Mutational Analysis of an Antibody Fv Against a GAF Domain-Containing Protein

The target was a GAF domain-containing protein from Flavobacteriales bacterium.

Target sequence: MNLASPPLRDLAERLLAEERAPGEGASDPPVARVCGKLGALLSKLAGAAGYRSLLSRALALAQVEAPALKTLHVLPDGKLIGFYEATEGTHKEEFARSEVALVAQLLGLLNTFIGEPLTLQLVKEAWPEIVLDPSSDSPKT

Starting Fv, numbered sequentially along each chain: VH: EVQLVESGGGLVKPGGSLRLSCAASGYTFIKHIMHWVRQAPGKGLEWIGYILTGSGITHYNEKFKTRFTISVDKAKNSAYLQMNSLRAEDTAVYYCTRESDKGNGLDYWGQGTLVTVSS VL: DIQMTQSPSSLSASVGDRVTITCRASEDILKQLAWYQQKPGKVPKLLIYDASKLQTGVPSRFSGTGSGTDYTLTISSLQPEDVATYFCQQSFMDPWTFGQGTKLEIK

Modelled complex:
Amino acid sequence: MNLASPPLRDLAERLLAEERAPGEGASDPPVARVCGKLGALLSKLAGAAGYRSLLSRALALAQVEAPALKTLHVLPDGKLIGFYEATEGTHKEEFARSEVALVAQLLGLLNTFIGEPLTLQLVKEAWPEIVLDPSSDSPKT
Amino acid sequence: EVQLVESGGGLVKPGGSLRLSCAASGYTFIKHIMHWVRQAPGKGLEWIGYILTGSGITHYNEKFKTRFTISVDKAKNSAYLQMNSLRAEDTAVYYCTRESDKGNGLDYWGQGTLVTVSS
Amino acid sequence: DIQMTQSPSSLSASVGDRVTITCRASEDILKQLAWYQQKPGKVPKLLIYDASKLQTGVPSRFSGTGSGTDYTLTISSLQPEDVATYFCQQSFMDPWTFGQGTKLEIK
């Protein structure tokens, strides 16, 4: 099953871009920060075990198309590990596409389990400046 | 040729300690997660834990977490299992095995090293 | 923890028989399942990964199928060298867990 629709990939890219330039020397890749922020909020709603289960499913779905993610594991507390190993053997652009795949699958699973309105509310809470509908009309379109 | 060679097993008294080694060759060591698995005589396979060979991050089966420690030496392409407070039920063949980079599974196994815990 | 239950615990079959071994997970593992063969006195050998993909060098008479919680290893035509214990193992969620094993004998 692939839940990473083109609109969800577009949103994933924008969330990753929000985390890409937090400052030089940041050790975690953007995908770890995106998942961490969503996880903190979702854990309040569904508990840490609920988030862990969703993240594990998202990772399994993303690994189908993104072999670079194969070294990633989800720990019992919901933390992703294995990024050092994933980045050492992977070209930068391929890893960036892999990050998009993972975030898009997680957003798709969230839409399935809690519905799109609540999913977008969590995204807006985590990234208050994000434009959730970049194609939304100006008032006359 | 991928090879994994365990060593360091032997006879130890209850309460004792042993350090097992796993020497890897024939592949890029840091690209594959290393696992430890054991098998008591006549019994099935029991997962102990793994180590991310590049970063050194570990994860353990809760059963072993307080007594067993996994580590790596990247310069020697080697992983280790430090076992403390050994009990008779820890008697087993101990394997190191690497995680596949192609899919889910442990694709190469060492020959195993026997640990016997007996008075 | 995800529990893996194999069935049967042992079986005997004749050369040429079709053999099936089943493995049930306590929850959906999204096909993150491997099968291993351990011949007497030997180390485990990976046969099948991702529920259905054949590891390099494994004879084509071995196949895997399944989804969700229910998985099957099939040997289409049993050979004498297939005498072994077979283990399933899930890698969907830590800790990784093995089934108890299925001992296969030739009659």

All structures and effects described here were predicted, and none came from measurement.

(1) The first design combined heavy-chain T53Y and S100T, at positions that had only grazed target E85 and K70, respectively. Computed binding went down, and the starting Fv remained the current lead. The tyrosine found no stable partner, the threonine merely brushed target M1, and the antibody shifted, giving light-chain F92 a backbone hydrogen bond to target S53. The added bulk may have disturbed the heavy-chain loops, although neither mutation was examined alone.

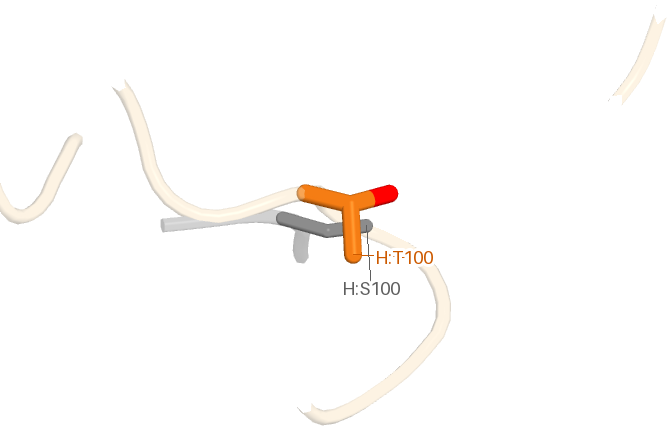
Heavy-chain S100T, with the old binder overlaid on the new pose and no target residue near enough to draw; close-ups show old side chains in gray, new ones in orange and target residues in blue. Dashes in these pictures mark polar contacts in a single prediction; only those that persist from model to model count as bonds in the text.

(2) Heavy-chain L52I was paired with heavy-chain S100R. The leucine, in CDR-H2, had rested against target I81, G82 and E85, while the serine had grazed target K70. The calculation disfavored the pair, and it was dropped. In an altered pose, the isoleucine lay against a different patch, target A60, Q63 and V64, and the arginine made no lasting contact. Either the branching of isoleucine near the backbone or the new positive charge could have unsettled the original arrangement.

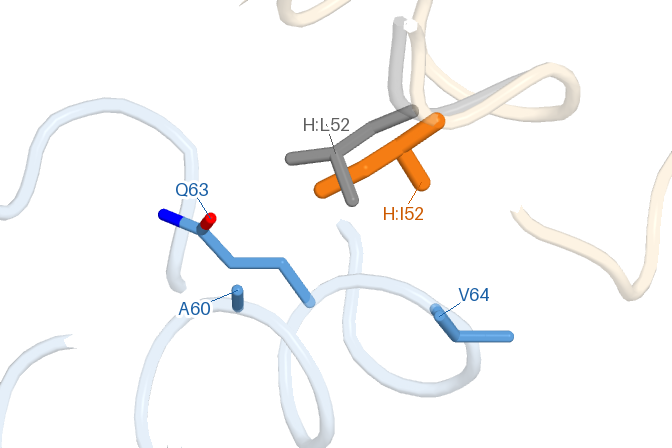
Heavy-chain L52I with target A60, Q63 and V64, the old binder overlaid on the new pose.

(3) Heavy-chain D101T and N104D moved a negative charge along CDR-H3, between two positions in marginal contact with target K70. The result was a predicted loss, so the current lead stood. The complex could not be modelled reliably, which left the loss without a structural explanation.

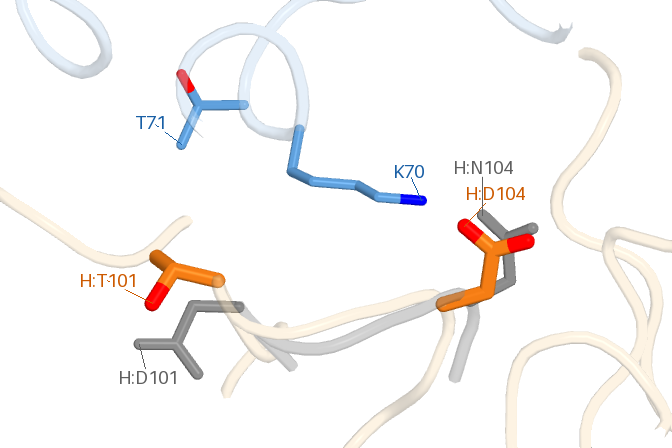
Heavy-chain D101T and N104D beside target K70 and T71.

(4) Heavy-chain E99Q and D101P removed two acidic side chains from CDR-H3. The glutamate had formed a salt bridge with target K70 and a hydrogen bond with target H73, whereas the aspartate had scarcely reached that lysine. Computed binding went up, and this design became the current lead. The glutamine kept the bond to target H73, and the proline stayed peripheral. As the pose shifted, light-chain D50 took over the salt bridge and heavy-chain K31 met target E88. Proline may have stiffened the loop in a useful shape, but the two contributions could not be separated.

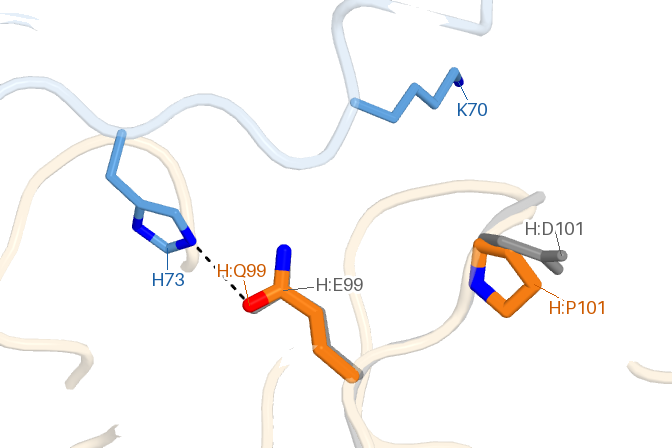
Heavy-chain E99Q and D101P with target K70 and H73.

(5) Heavy-chain N104R replaced a CDR-H3 asparagine that had no consistent target contact in the current lead. It brought a large predicted gain and was carried forward. The arginine hydrogen-bonded to the backbone of target K70 and L72. In addition, light-chain L30 reached target L61, and light-chain Q32 bonded to target Q63. Arginine is long and ends in several hydrogen-bond donors, so it probably anchored the loop on carbonyl oxygens that asparagine could not reach.

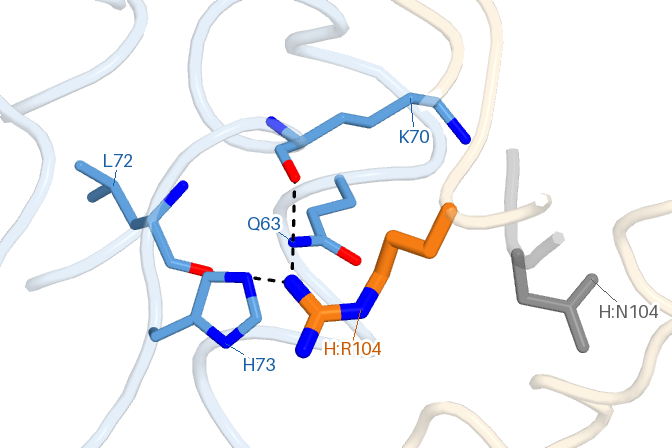
Heavy-chain N104R among target Q63, K70, L72 and H73.

(6) Heavy-chain S55L altered a CDR-H2 serine that had hydrogen-bonded to target E85 through both backbone and side chain. The mutation was expected to reduce affinity and was not retained. Leucine leaned on target Y84 but made neither bond, suggesting that nonpolar contact was a poor exchange for a small hydroxyl group beside the carboxylate.

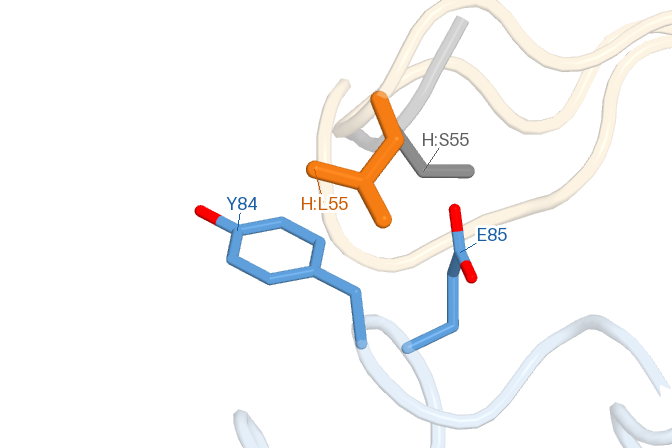
Heavy-chain S55L next to target Y84 and E85.

(7) Light-chain L30I changed a CDR-L1 leucine that lay against R57, A60 and L61 on a target helix. Computed binding was essentially unchanged, and the current lead kept its leucine. Isoleucine still covered target R57 and A60 but missed L61, so that contact appeared to matter little by itself.

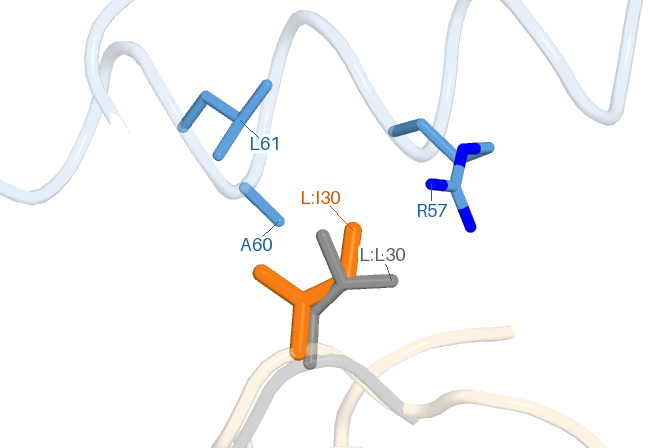
Light-chain L30I with target R57, A60 and L61.

(8) Light-chain L30I was then combined with light-chain D94G. The leucine had touched the same helical patch, and the CDR-L3 aspartate had hydrogen-bonded to target H73 and, through its backbone, to target R52. This design was disfavored by the calculation and set aside. Isoleucine behaved as before, glycine preserved only the backbone bond, and heavy-chain Q99 and R104 both lost their bonds to the backbone of target K70. Since L30I alone had been neutral, D94G was the likely cause, perhaps because the carboxylate's hold on target H73 also steadied the neighboring contacts.

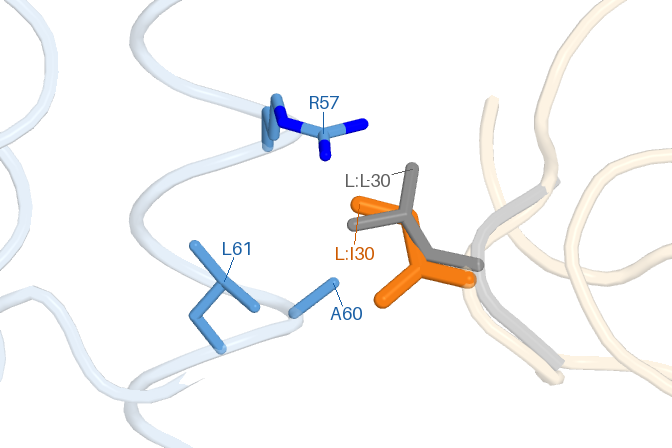
Light-chain L30I in the double mutant, with target R57, A60 and L61.

(9) Heavy-chain H59I and light-chain D28I introduced an isoleucine into each chain. The histidine had sat against target L75 and P76, and the aspartate had formed a salt bridge with target R57. Computed binding fell sharply, and neither mutation was kept. Heavy-chain I59 touched target L75 and I81, while light-chain I28 had no regular partner. Light-chain M93 gained target S56, but other contacts lapsed, including the bond from heavy-chain Q99 to target H73. The missing salt bridge was a plausible cause, though the histidine's removal may also have contributed.

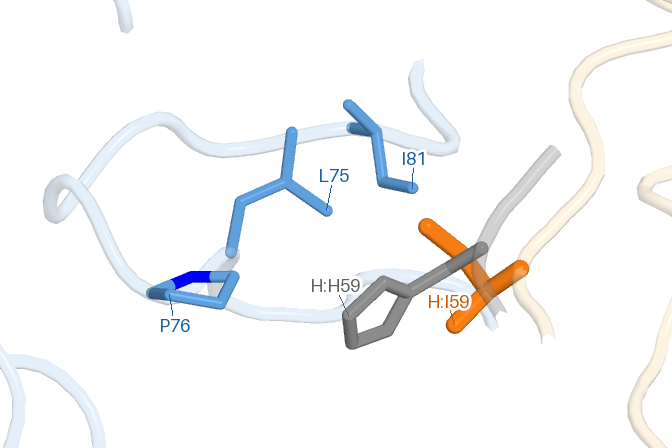
Heavy-chain H59I near target L75, P76 and I81.

(10) Heavy-chain R104G was made together with light-chain L30F. The arginine had bonded to the backbone of target K70 and L72, and the leucine had covered target R57, A60 and L61. A large predicted loss followed, leaving the current lead in place. No dependable pose emerged. Glycine could not have supplied the arginine's side-chain bonds, which probably mattered, and phenylalanine may also have crowded the helix.

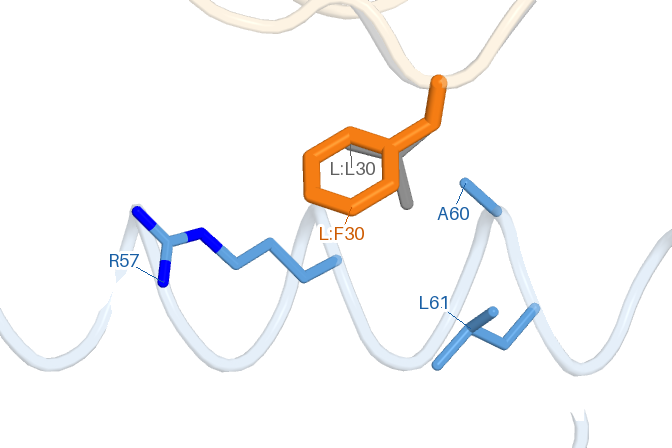
Light-chain L30F with target R57, A60 and L61.

(11) Heavy-chain I33F and light-chain D94E enlarged two interface residues. The CDR-H1 isoleucine had contacted target T71, and the aspartate had bonded to target R52 and H73. The calculation strongly disfavored the combination, which was discarded. Phenylalanine lay against target H73, I81 and G82, while glutamate held target H73 but released R52. Heavy-chain K31 gained a salt bridge with target E88, yet heavy-chain L52 lost target G82, and heavy-chain G54 and S55 lost their backbone bonds to target E85. Extra volume around target H73, from either mutation, may have displaced CDR-H2.

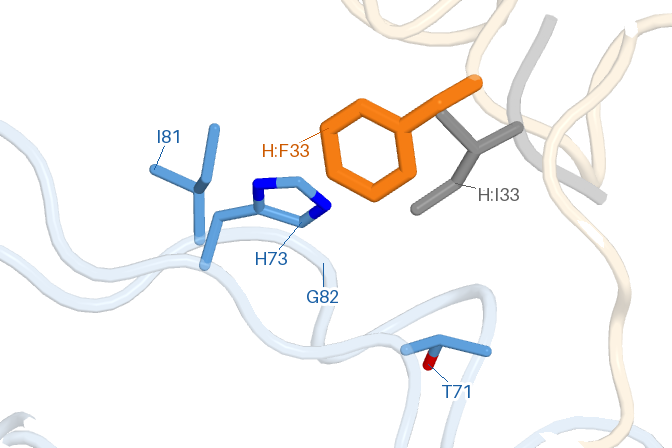
Heavy-chain I33F among target T71, H73, I81 and G82.

(12) Heavy-chain G54K and G105S replaced two glycines. The former had made a backbone hydrogen bond to target E85, and the latter had no persistent contact. The pair was expected to enhance affinity and gave the new current lead. Lysine traded the bond for contact with target Y84, while serine remained off the target. Heavy-chain I33 moved from target T71 to E85, and heavy-chain L52 gave up target G82 and E85. Heavy-chain R104 settled against target K70, as did light-chain M93 against target S56. The gain could have come from lysine's methylene groups lying along the tyrosine, or from serine shaping CDR-H3.

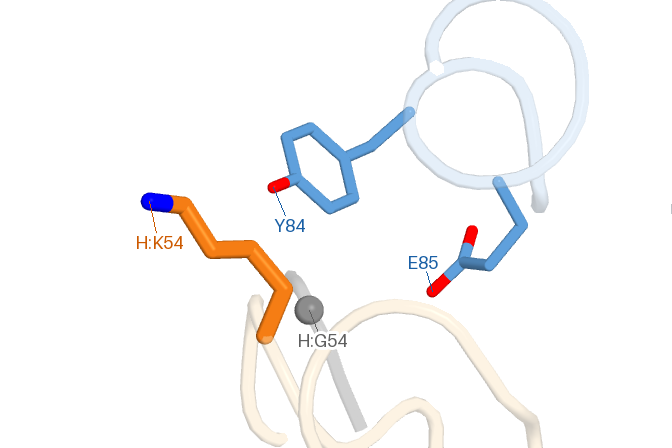
Heavy-chain G54K beside target Y84 and E85.

(13) Heavy-chain G103Y and R104P changed adjacent CDR-H3 residues. The glycine had skimmed target K70, while the arginine had rested on that lysine and bonded to its backbone and that of target L72. Computed binding dropped steeply, and the design was abandoned. Its pose was too uncertain to interpret. Proline cannot donate hydrogen bonds, however, so loss of the arginine was again a likely factor, with the tyrosine's share unknown.

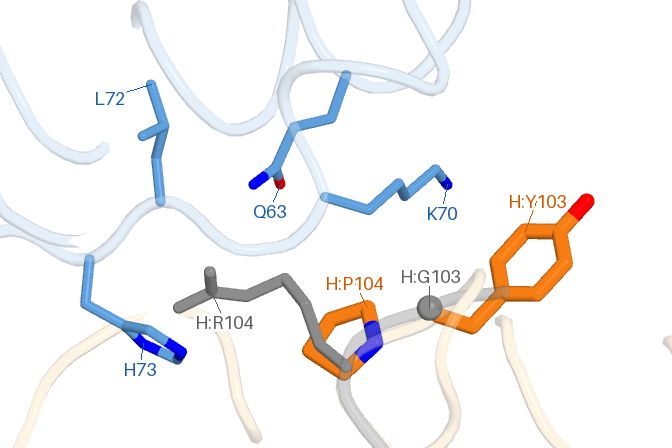
Heavy-chain G103Y and R104P with target Q63, K70, L72 and H73.

(14) Heavy-chain H32M and G103P affected residues in faint contact with target E85 and K70, respectively. Predicted affinity stayed about the same, and the current lead was retained. Neither new residue engaged the target steadily, suggesting that these marginal positions could tolerate some change.

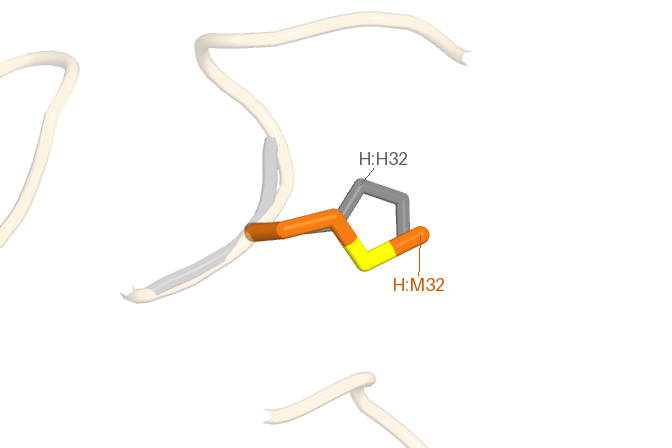
Heavy-chain H32M, with no target residue near enough to draw.

(15) Heavy-chain K54I was combined with light-chain M93T. The lysine had lain against target Y84, and the CDR-L3 methionine against target R52 and S56. The design was expected to reduce affinity greatly and was not adopted. Isoleucine touched target Y84, E85 and E88 and restored the backbone bond to E85, while heavy-chain I33 and L52 recovered their earlier contacts. Threonine, however, hardly reached the methionine's partners. Heavy-chain R104 also lost its bond to target K70, and light-chain L30 lost target L61. A looser hold on the helix and on target K70 may have outweighed the richer CDR-H2 contacts, though neither mutation was isolated.

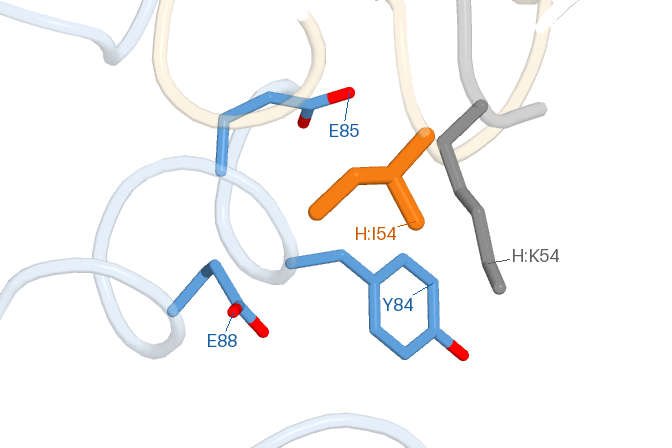
Heavy-chain K54I with target Y84, E85 and E88.

(16) Light-chain L30D and F92I altered two residues facing the same helix. The leucine had contacted target R57, A60 and L61, and the phenylalanine target S56, R57 and A60. The predicted loss was large, and the current lead was unchanged. The antibody could not be placed with confidence, so no new contacts could be assigned. A charge beside target A60 and L61, the removal of an aromatic ring, or both may have spoiled the nonpolar fit.

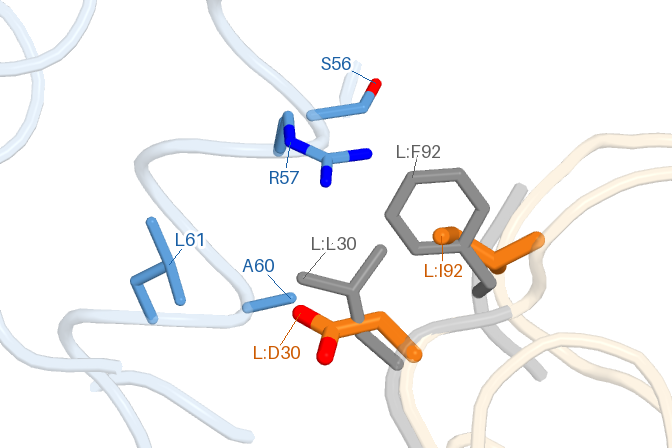
Light-chain L30D and F92I with target S56, R57, A60 and L61, the variant overlaid on the earlier design's pose.

Design 12 was the best overall, carrying heavy-chain G54K, E99Q, D101P, N104R and G105S with the original light chain. Its interface was modelled confidently, and its computed binding was far better than that of the starting Fv.

Final sequence: VH: EVQLVESGGGLVKPGGSLRLSCAASGYTFIKHIMHWVRQAPGKGLEWIGYILTKSGITHYNEKFKTRFTISVDKAKNSAYLQMNSLRAEDTAVYYCTRQSPKGRSLDYWGQGTLVTVSS VL: DIQMTQSPSSLSASVGDRVTITCRASEDILKQLAWYQQKPGKVPKLLIYDASKLQTGVPSRFSGTGSGTDYTLTISSLQPEDVATYFCQQSFMDPWTFGQGTKLEIK

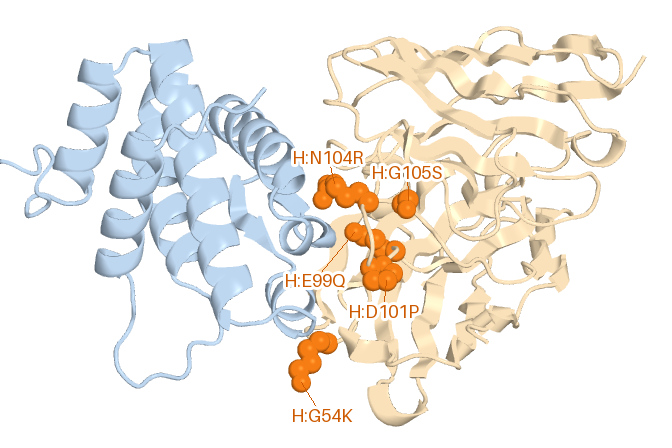
The whole final complex, with the target in pale blue, the binder in pale orange and the side chains that differ from the start as orange spheres.

Taken together, the predictions favored a binder that engaged the target segment from K70 to H73 with polar groups. The clearest preference was for arginine at heavy-chain position 104, a long donor able to reach the target backbone. Heavy-chain Q99 and light-chain D94 hydrogen-bonded to target H73, the aromatic heavy-chain Y50 and light-chain W96 lay against it, and light-chain D50 supplied the countercharge for target K70.

Along the target helix from R52 to Q63, the favored design offered nonpolar side chains at light-chain L30, F92 and M93, with isoleucine also tolerated at position 30. These were flanked by the acidic light-chain D28 opposite target R57 and the polar light-chain Q32 opposite target Q63. Heavy-chain L52 and I57 covered target I81, heavy-chain H59 met target L75 and P76, and heavy-chain K54 lay on target Y84.

The predictions argued most directly against leucine in place of serine at heavy-chain position 55 and against removing the side chain of light-chain D94. Less certainly, because the mutations came in pairs, they disfavored replacing heavy-chain R104, adding bulk around target H73, breaking the salt bridge to target R57, and shortening or charging the nonpolar residues that faced the helix.